User: What chemical problem does this site on the endoribonuclease L-PSP family protein from Asticcacaulis biprosthecium pose for a nanobody?

Expert: The site is mostly loops, where prolines and aliphatic side chains lie among charged ones, with a short helical stretch alongside. A binder has to cover the nonpolar patches while finding partners for the charges and backbone groups it shields from water. All structures and outcomes here are model predictions, untested by experiment.

User: These are the sequences, numbered sequentially rather than by an antibody scheme.

Target: MLFVSGQVPQEGDVIPPDYEGQYRLAWKNVERQLHAAGMSFDNLVKATIYLSDRSLIAQSKGLRASILGERTPAITIVIVGIYDERWLLEIEAVAAA

Starting nanobody: EVQLVESGGGLVQPGGSLRLSCAASGRTFGIYAMGWYRQAPGKGRELVAGIYLKEGYTGYADSVKGRFTISRDNAKNTLYLQMNSLRPEDTAVYYCAFYEKRRSGNTLSLNGYWGQGTLVTVSS

Structure prediction before any mutation:
Amino acid sequence: MLFVSGQVPQEGDVIPPDYEGQYRLAWKNVERQLHAAGMSFDNLVKATIYLSDRSLIAQSKGLRASILGERTPAITIVIVGIYDERWLLEIEAVAAA
Amino acid sequence: EVQLVESGGGLVQPGGSLRLSCAASGRTFGIYAMGWYRQAPGKGRELVAGIYLKEGYTGYADSVKGRFTISRDNAKNTLYLQMNSLRPEDTAVYYCAFYEKRRSGNTLSLNGYWGQGTLVTVSS
């Protein structure tokens, strides 16, 4: 069982300023952690998506499906303060082989 | 509505320098971040450099770090990209983008505004 620590929408010094860019980068960072453990999104069993603002729920429409396709991990979405004001979301995940 | 016009592109030899400008007109209130993106033929658009206005933070893609500098002139509503030590791999159409964050009640609106692009060609 793999526990993926919260992945933030940052790569090096770069944080995409747009929400879709951040959304895709945070998931890309989750995928990188899965790949490092010899897994893929096929092994994803749960994700918790932390959003910095309630309005981002509507702006997320269709984005998760475009990344995860037909996969159906357990998803929880929570509205919280994230410790860096620039980060619009953070994703924590659990995977199993 | 914000209109963005890029300028400063052109043909330059490897090792050369160019300075790109992005002039903004219209309403610029609520702009929280600005960036330069580029798109080479047949490739996706990538963020090259960004600046967050409130915090003053800048970030650069690894491929340009140390060679490119993003800056702005508040008085002129202009964003710049100084590009030094240019390489053939830097050949692309360069776009500037301004991002507006506006809260109305409980609703947060995030809008992106884009220029038309300016071509940079790095070739002998």
């Amino acid at each position: 069982m793999l526990f993926v620590s919260g992945q933030v929408p940052q790569e090096g010094d770069v944080i995409p300023p747009d929400y879709e860019g951040q959304y895709r980068l945070a998931w890309k960072n989750v995928e990188r952690q899965l790949h490092a453990a010899g897994m893929s999104f096929d092994n994803l069993v749960k994700a918790t998506i932390y959003l910095s603002d309630r309005s981002l729920i509507a702006q997320s429409k269709g984005l998760r499906a475009s990344i995860l396709g037909e996969r159906t991990p357990a998803i929880t979405i929570v509205i919280v303060g994230i410790y860096d004001e620039r980060w619009l979301l953070e994703i924590e995940a659990v995977a199993a082989a | 509505e914000v209109q963005l016009v890029e300028s400063g592109g052109g043909l330059v030899q490897p090792g050369g320098s160019l300075r790109l400008s992005c002039a903004a007109s219209g309403r610029t209130f609520g702009i929280y971040a600005m960036g330069w993106y580029r798109q080479a033929p047949g490739k996706g658009r990538e963020l090259v450099a960004g600046i967050y206005l409130k915090e003053g933070y800048t970030g650069y893609a690894d491929s340009v770090k140390g060679r490119f500098t993003i800056s702005r002139d508040n008085a002129k509503n202009t964003l710049y990209l100084q590009m030094n030590s240019l390489r053939p791999e830097d050949t692309a159409v360069y776009y500037c983008a301004f991002y507006e964050k506006r809260r109305s009640g409980n609703t947060l609106s995030l809008n992106g505004y884009w220029g038309q692009g300016t071509l940079v060609t790095v070739s002998s």

The first trial changes the binder's Y to D at position 57 and Y to S at 99. What happens?

Expert: The pair is predicted to impair binding. At the start, Y57 in CDR2 rests against target R86, and Y99 in CDR3 against target P17 and D18. The variant cannot be placed reliably, perhaps because small polar side chains cannot replace the rings' surface.

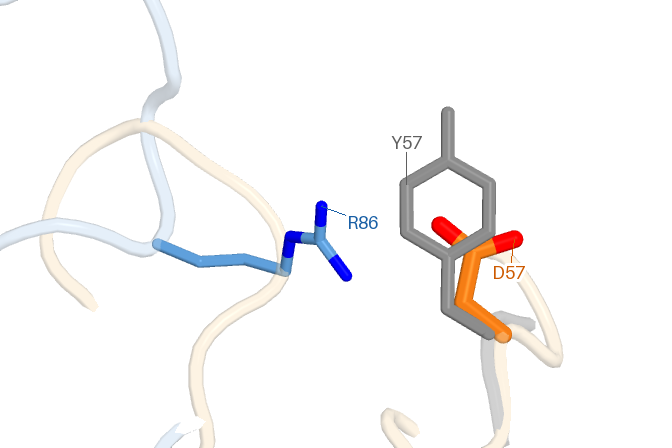
Y to D at 57, laid onto the earlier pose near target R86, with the old side chain gray, the new one orange and target residues blue. Each close-up shows one of several predicted models, with close polar atoms joined by dashes; a bond that most other predictions lack is treated as absent in the text.

User: What about Y to F at 52, N to G at 106 and T to K at 107?

Expert: Predicted binding is essentially unchanged, so the start remains the running best. In CDR2, F52 gives up tyrosine's hydrogen bond to the target's P16 backbone, keeps R86 and adds packing on I15 and P17. In CDR3, G106 loses a backbone hydrogen bond to target S55, which position 107 only grazes either way. Gains and losses may cancel.

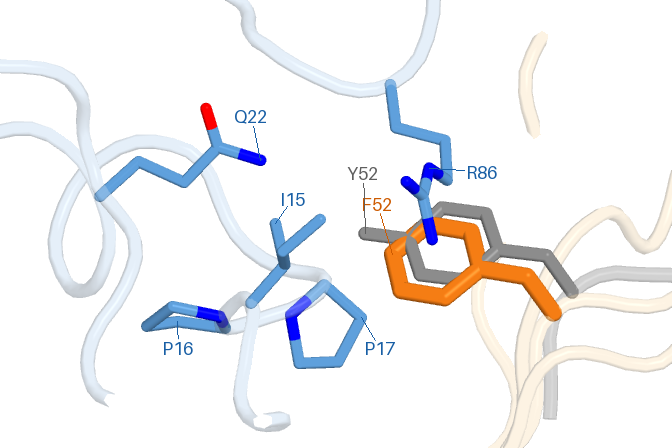
Y to F at 52, near target I15, P16, P17 and R86.

User: And K to Y at 54 with L to W at 108?

Expert: This is a poorer predicted binder. K54 in CDR2 forms a salt bridge with target E85, which neutral tyrosine cannot do. L108 in CDR3 lies against target D53 and makes backbone hydrogen bonds with S55 and Q59, an arrangement tryptophan might crowd. No dependable pose emerges to test either idea.

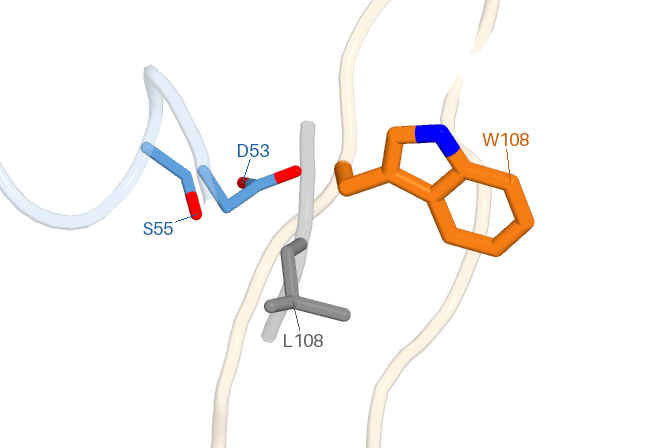
L to W at 108, near target D53 and S55.

User: Next is Y to D at 52 with T to Y at 107.

Expert: That is computed to be unfavorable, and the pose becomes uncertain. Aspartate removes the ring lying against target R86 and would put a charge beside nonpolar I15 and P17. The bulkier residue at 107, near target S55, could also contribute.

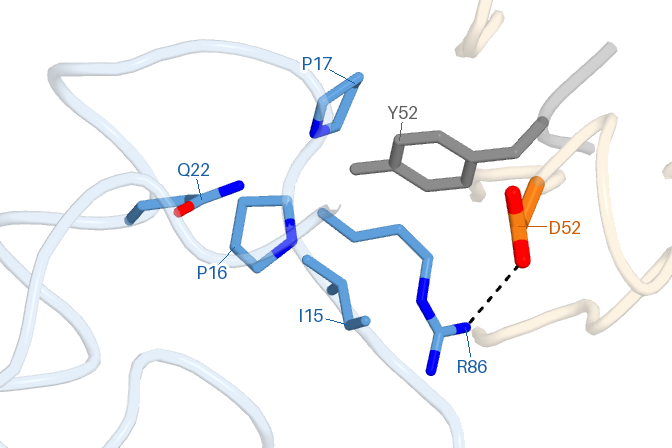
Y to D at 52, near target I15, P16, P17 and R86.

User: How do Y to V at 52, E to S at 55 and Y to W at 99 fare?

Expert: Together they are predicted to weaken binding. Valine has less reach toward target P16 and R86, serine removes a CDR2 acid that brushes R86, and tryptophan needs more room against P17 and D18. Without a reliable pose, these remain possible causes only.

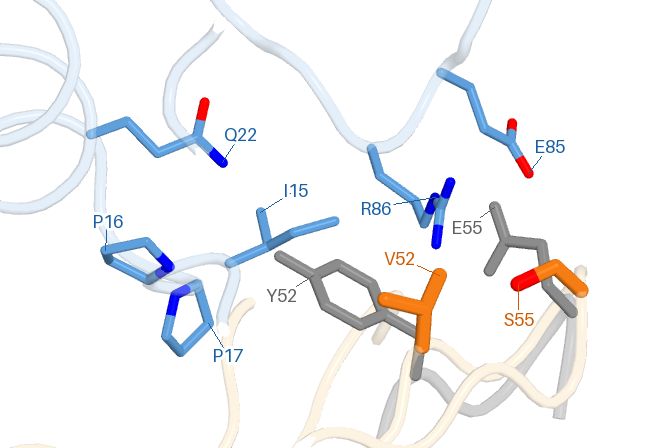
Y to V at 52 and E to S at 55, near target P16, P17, E85 and R86.

User: What of Y to F at 32 with L to Y at 110?

Expert: The result is a poorer predicted binder, with no settled pose. Y32 in CDR1 hydrogen-bonds to the target's P17 backbone, and phenylalanine lacks the hydroxyl for that. L110 in CDR3 sits loosely among target Y19, L56, Q59 and L88, where a ring may fit badly.

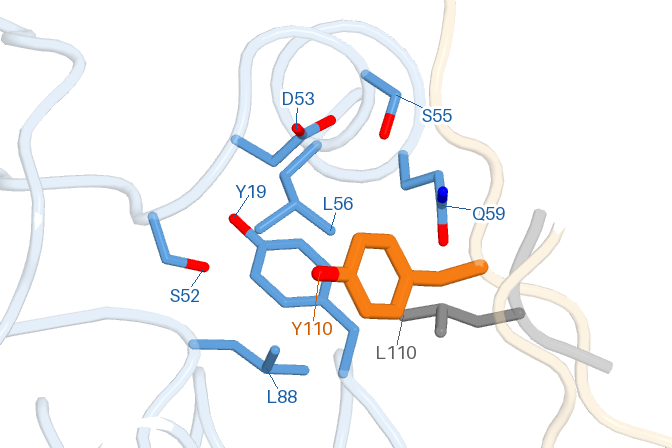
L to Y at 110, near target Y19, L56, Q59 and L88.

User: Suppose Y goes to G at 32 and Y to R at 57?

Expert: These substitutions are predicted to impair binding, and the model cannot dock the variant convincingly. Glycine also forfeits the hydrogen bond to target P17, while arginine replaces the ring against target R86 with a like charge that may repel it.

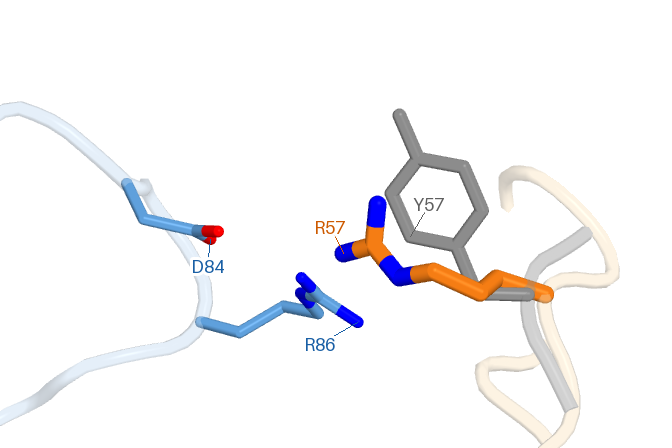
Y to R at 57, laid onto the earlier pose near target D84 and R86.

User: What do E to D at 55 and L to I at 110 do?

Expert: They are predicted to strengthen binding greatly, and this becomes the running best. Where glutamate only brushed target R86, D55 forms a salt bridge, and I110 now packs against target L88. Elsewhere, binder A33 in CDR1 replaces framework Y37 against target P17, and binder Y57 gains a hydrogen bond to Q10 and packing on I15. The shorter acid and the branched isoleucine may let the whole nanobody seat better, though their shares cannot be separated.

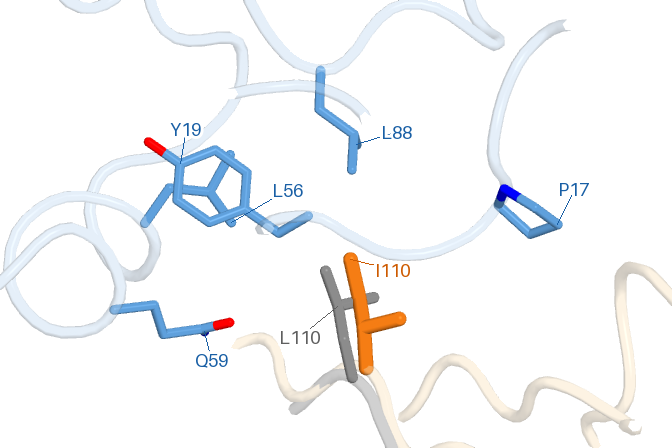
L to I at 110, near target Y19, L56, Q59 and L88.

User: From there, what about N to K at 106 and L to V at 108?

Expert: This is a far poorer predicted binder, with no trustworthy pose. Both original residues make backbone hydrogen bonds with target S55, and L108 also contacts D53 and Q59. Such bonds depend on loop shape, which a long lysine or a beta-branched valine could disturb.

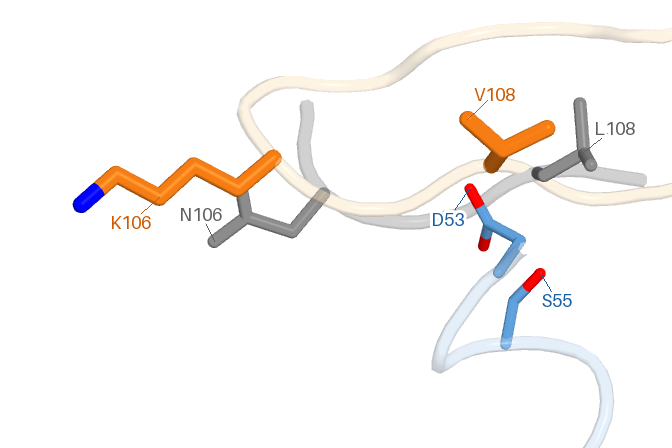
L to V at 108 and N to K at 106, near target D53 and S55.

User: And R to Y at 102 with N to K at 111?

Expert: The pair is predicted to improve binding and is carried forward. Neither CDR3 position touches the target consistently, before or after. Binder T107 settles against target S55 while N106 loses its backbone bond there, hinting at a shifted loop, but the contacts do not explain the gain.

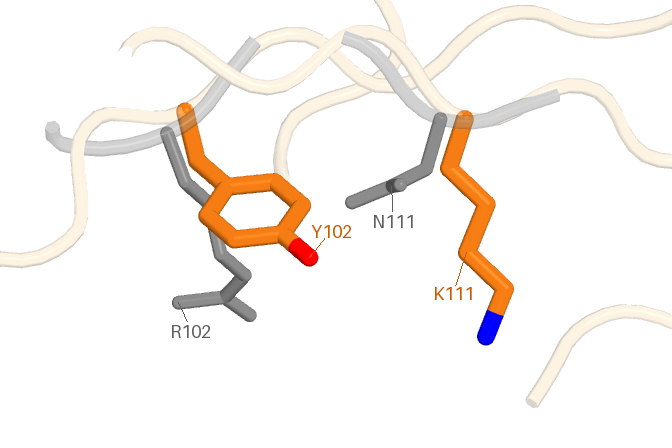
R to Y at 102 and N to K at 111, with no target residue close enough to draw.

User: Next comes Y to S at 52 with K to Y at 101.

Expert: That is computed to be strongly unfavorable, leaving the pose unresolved. Y52 by now packs on target I15 and R86 and hydrogen-bonds to the I15 and P16 backbone, which serine is probably too short to match. K101 in CDR3 has no stable contact to lose, though an indirect effect is possible.

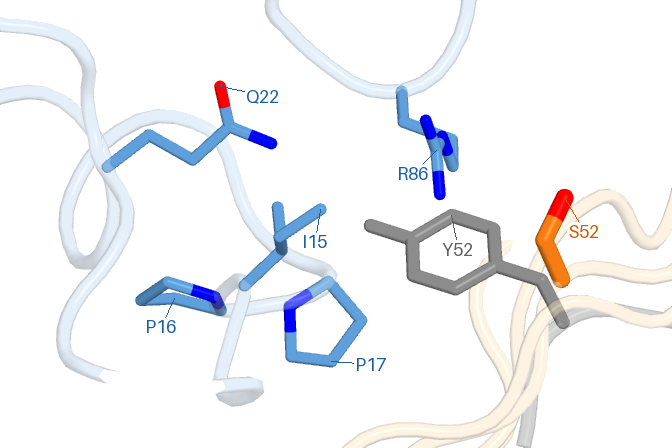
Y to S at 52, near target I15, P16, P17 and R86.

User: How about D to S at 55 and N to I at 106?

Expert: They are predicted to weaken binding sharply. Serine cannot keep the salt bridge to target R86, whereas N106 only skims target D53 and S55. The lost charge is a plausible cause, but no reliable pose confirms it.

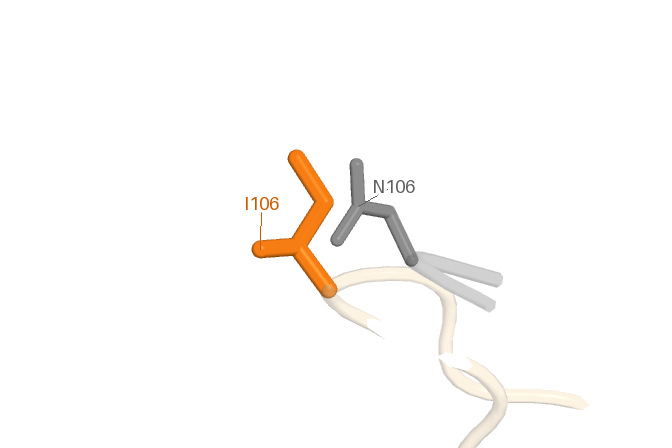
N to I at 106, with no target residue close enough to draw.

User: What happens with Y to A at 57 and N to G at 106?

Expert: The variant is a much poorer predicted binder. Y57 hydrogen-bonds to target Q10 and the D13 backbone and packs on D13, I15 and R86, while alanine merely grazes R86. Binder Y52 also loses its I15 packing and P16 bond, and D55 its salt bridge, suggesting that Y57 braces CDR2. G106 gives up only faint contacts.

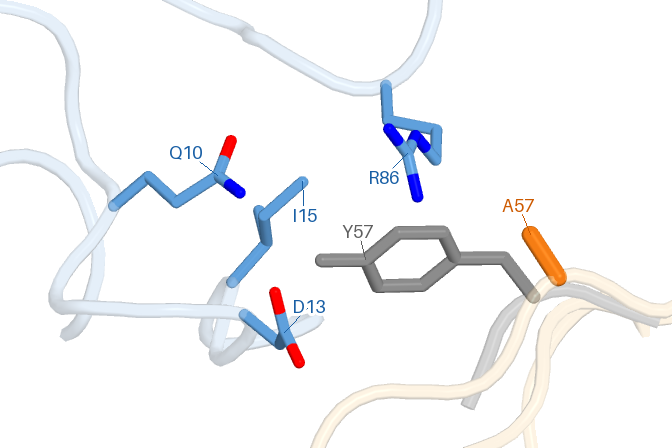
Y to A at 57, near target Q10, D13, I15 and R86.

User: And K to H at 54, Y to L at 57 and T to N at 107?

Expert: The combination is predicted to impair binding severely, and its placement is uncertain. Mostly neutral histidine is a weak partner for target E85, leucine has no hydroxyl for Q10 or D13, and asparagine may not rest on S55 as threonine does. Any of these could matter.

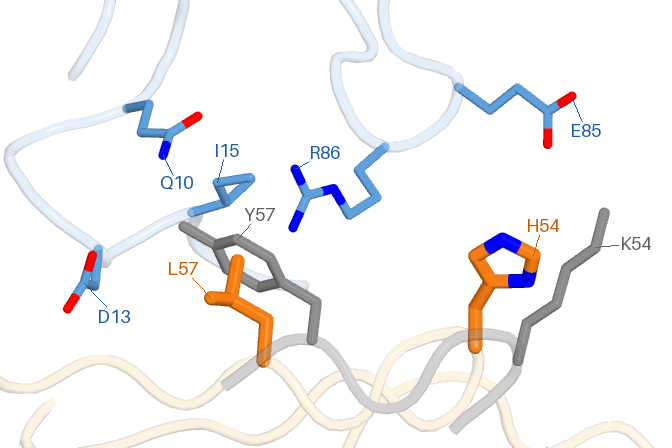
Y to L at 57 and K to H at 54, near target Q10, D13, I15, E85 and R86.

User: What about Y to F at 52, N to G at 106 and S to I at 109?

Expert: This is a better predicted binder and the new running best. F52 trades the backbone hydrogen bonds for packing on target P17, keeping I15 and R86, so the ring seems to matter more than the hydroxyl. G106 hardly reaches target S55, and CDR3 position 109 makes no lasting contact either way. The first two substitutions appeared in the second trial without net gain, so the different background or third substitution presumably matters.

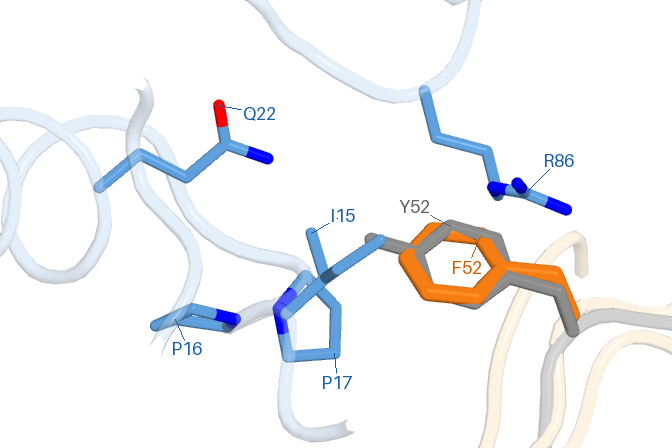
Y to F at 52, near target I15, P16, P17 and R86.

User: Then D to E at 55 with I to F at 110?

Expert: That is computed to be highly unfavorable. E55 loses the salt bridge to target R86 despite having the same charge. F110 reaches target D18 and Y19 as well as L88, but binder A33 leaves P17, and Y57 loses Q10 and I15. The longer acid or the larger ring may unseat the nanobody.

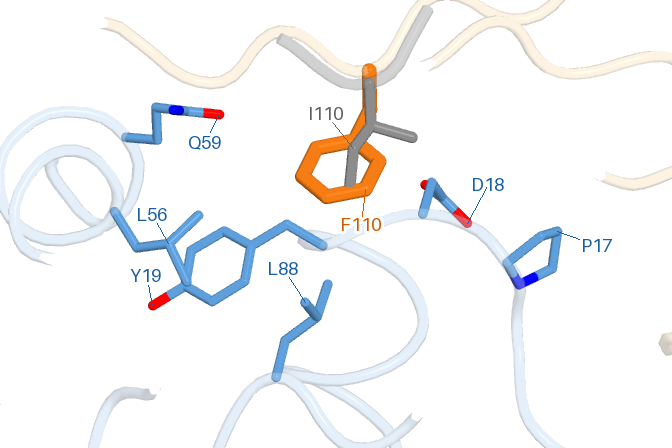
I to F at 110, near target D18, Y19, L56 and L88.

User: How do G to D at 106 and L to F at 108 turn out?

Expert: They are predicted to weaken binding. F108 keeps leucine's contacts and adds target L56 and L88, yet binder T107 comes off target S55, which D106 still only brushes. Loop strain or repulsion from target D53 might outweigh the added packing.

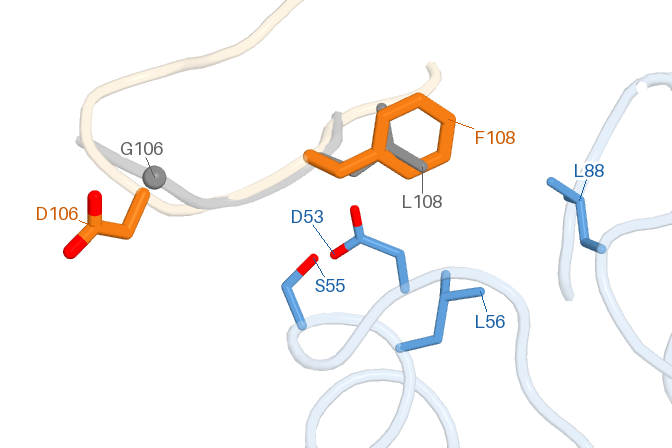
L to F at 108 and G to D at 106, near target D53, S55, L56 and L88.

User: What of F to D at 52, Y to W at 57 and G to E at 106?

Expert: Together they give a far poorer predicted binder. D52 keeps target R86 but loses I15 and P17. W57 packs on D13 and R86, without tyrosine's hydrogen bonds or I15 contact, and E106 just skims D53 and S55. Binder A33 and Y99 also lose target P17 and D18, respectively, suggesting a loosened grip on the proline loop.

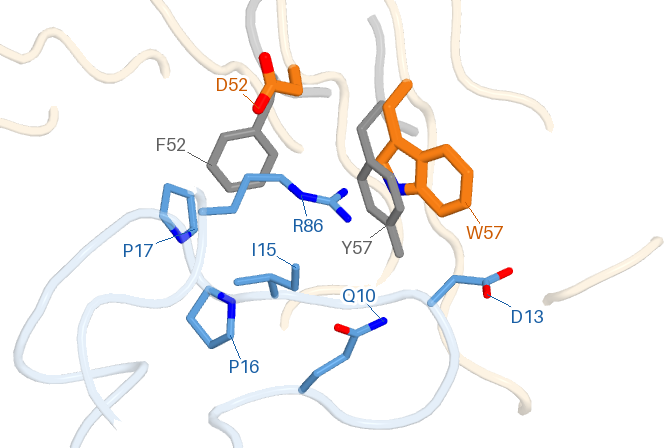
Y to W at 57 and F to D at 52, near target Q10, D13, I15, P17 and R86.

User: And F to V at 52 with I to L at 110?

Expert: These are predicted to impair binding markedly, with no credible pose. Valine is probably too small to span target I15, P17 and R86, and leucine at 110 made only glancing contact with L88 in the starting design.

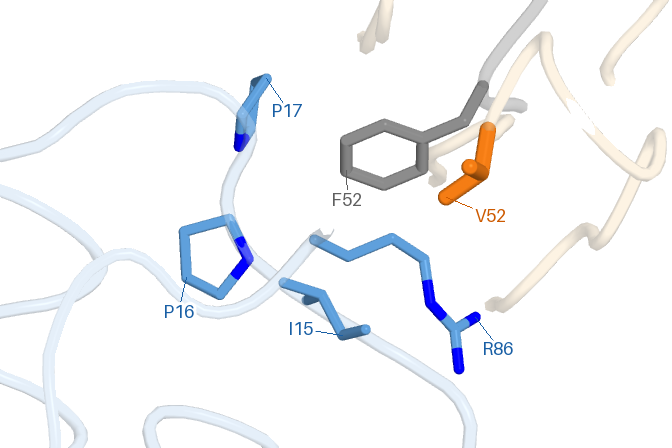
F to V at 52, near target I15, P16, P17 and R86.

User: Which design is best overall?

Expert: The design from the fifteenth trial, a far better predicted binder than the start, with a confidently modelled interface. It carries Y to F at 52, E to D at 55, R to Y at 102, N to G at 106, S to I at 109, L to I at 110 and N to K at 111.

Final nanobody: EVQLVESGGGLVQPGGSLRLSCAASGRTFGIYAMGWYRQAPGKGRELVAGIFLKDGYTGYADSVKGRFTISRDNAKNTLYLQMNSLRPEDTAVYYCAFYEKYRSGGTLIIKGYWGQGTLVTVSS

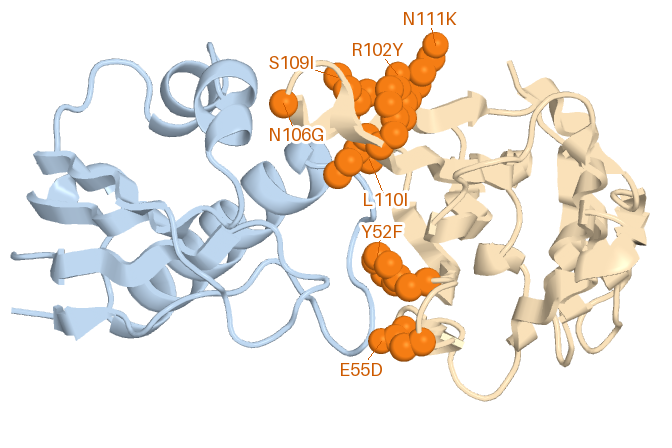
The final complex, with the target pale blue, the binder pale orange and side chains that differ from the start as orange spheres.

User: What does this target want from a binder?

Expert: The predictions favor rings around the target's I15 to D18 loop: F or Y at binder position 52, Y57 also hydrogen-bonding to target Q10 and D13, Y32 bonding to the P17 backbone, and Y99 against P17 and D18. Binder A33 and framework L47 add packing on target P17 and V14.

They also favor matched charges, with binder D55 facing target R86, K54 facing E85, framework K65 facing D13 and R103 facing D53. In CDR3, they favor L108 with its backbone bonds to target S55 and Q59, T107 against S55, and I110 against L88.

They disfavor small or charged replacements for the rings at 52 and 57, lengthening or removing the acid at 55, and aromatic bulk at 108 or 110, even when it adds contacts. Because substitutions always came in groups, each preference is an inference.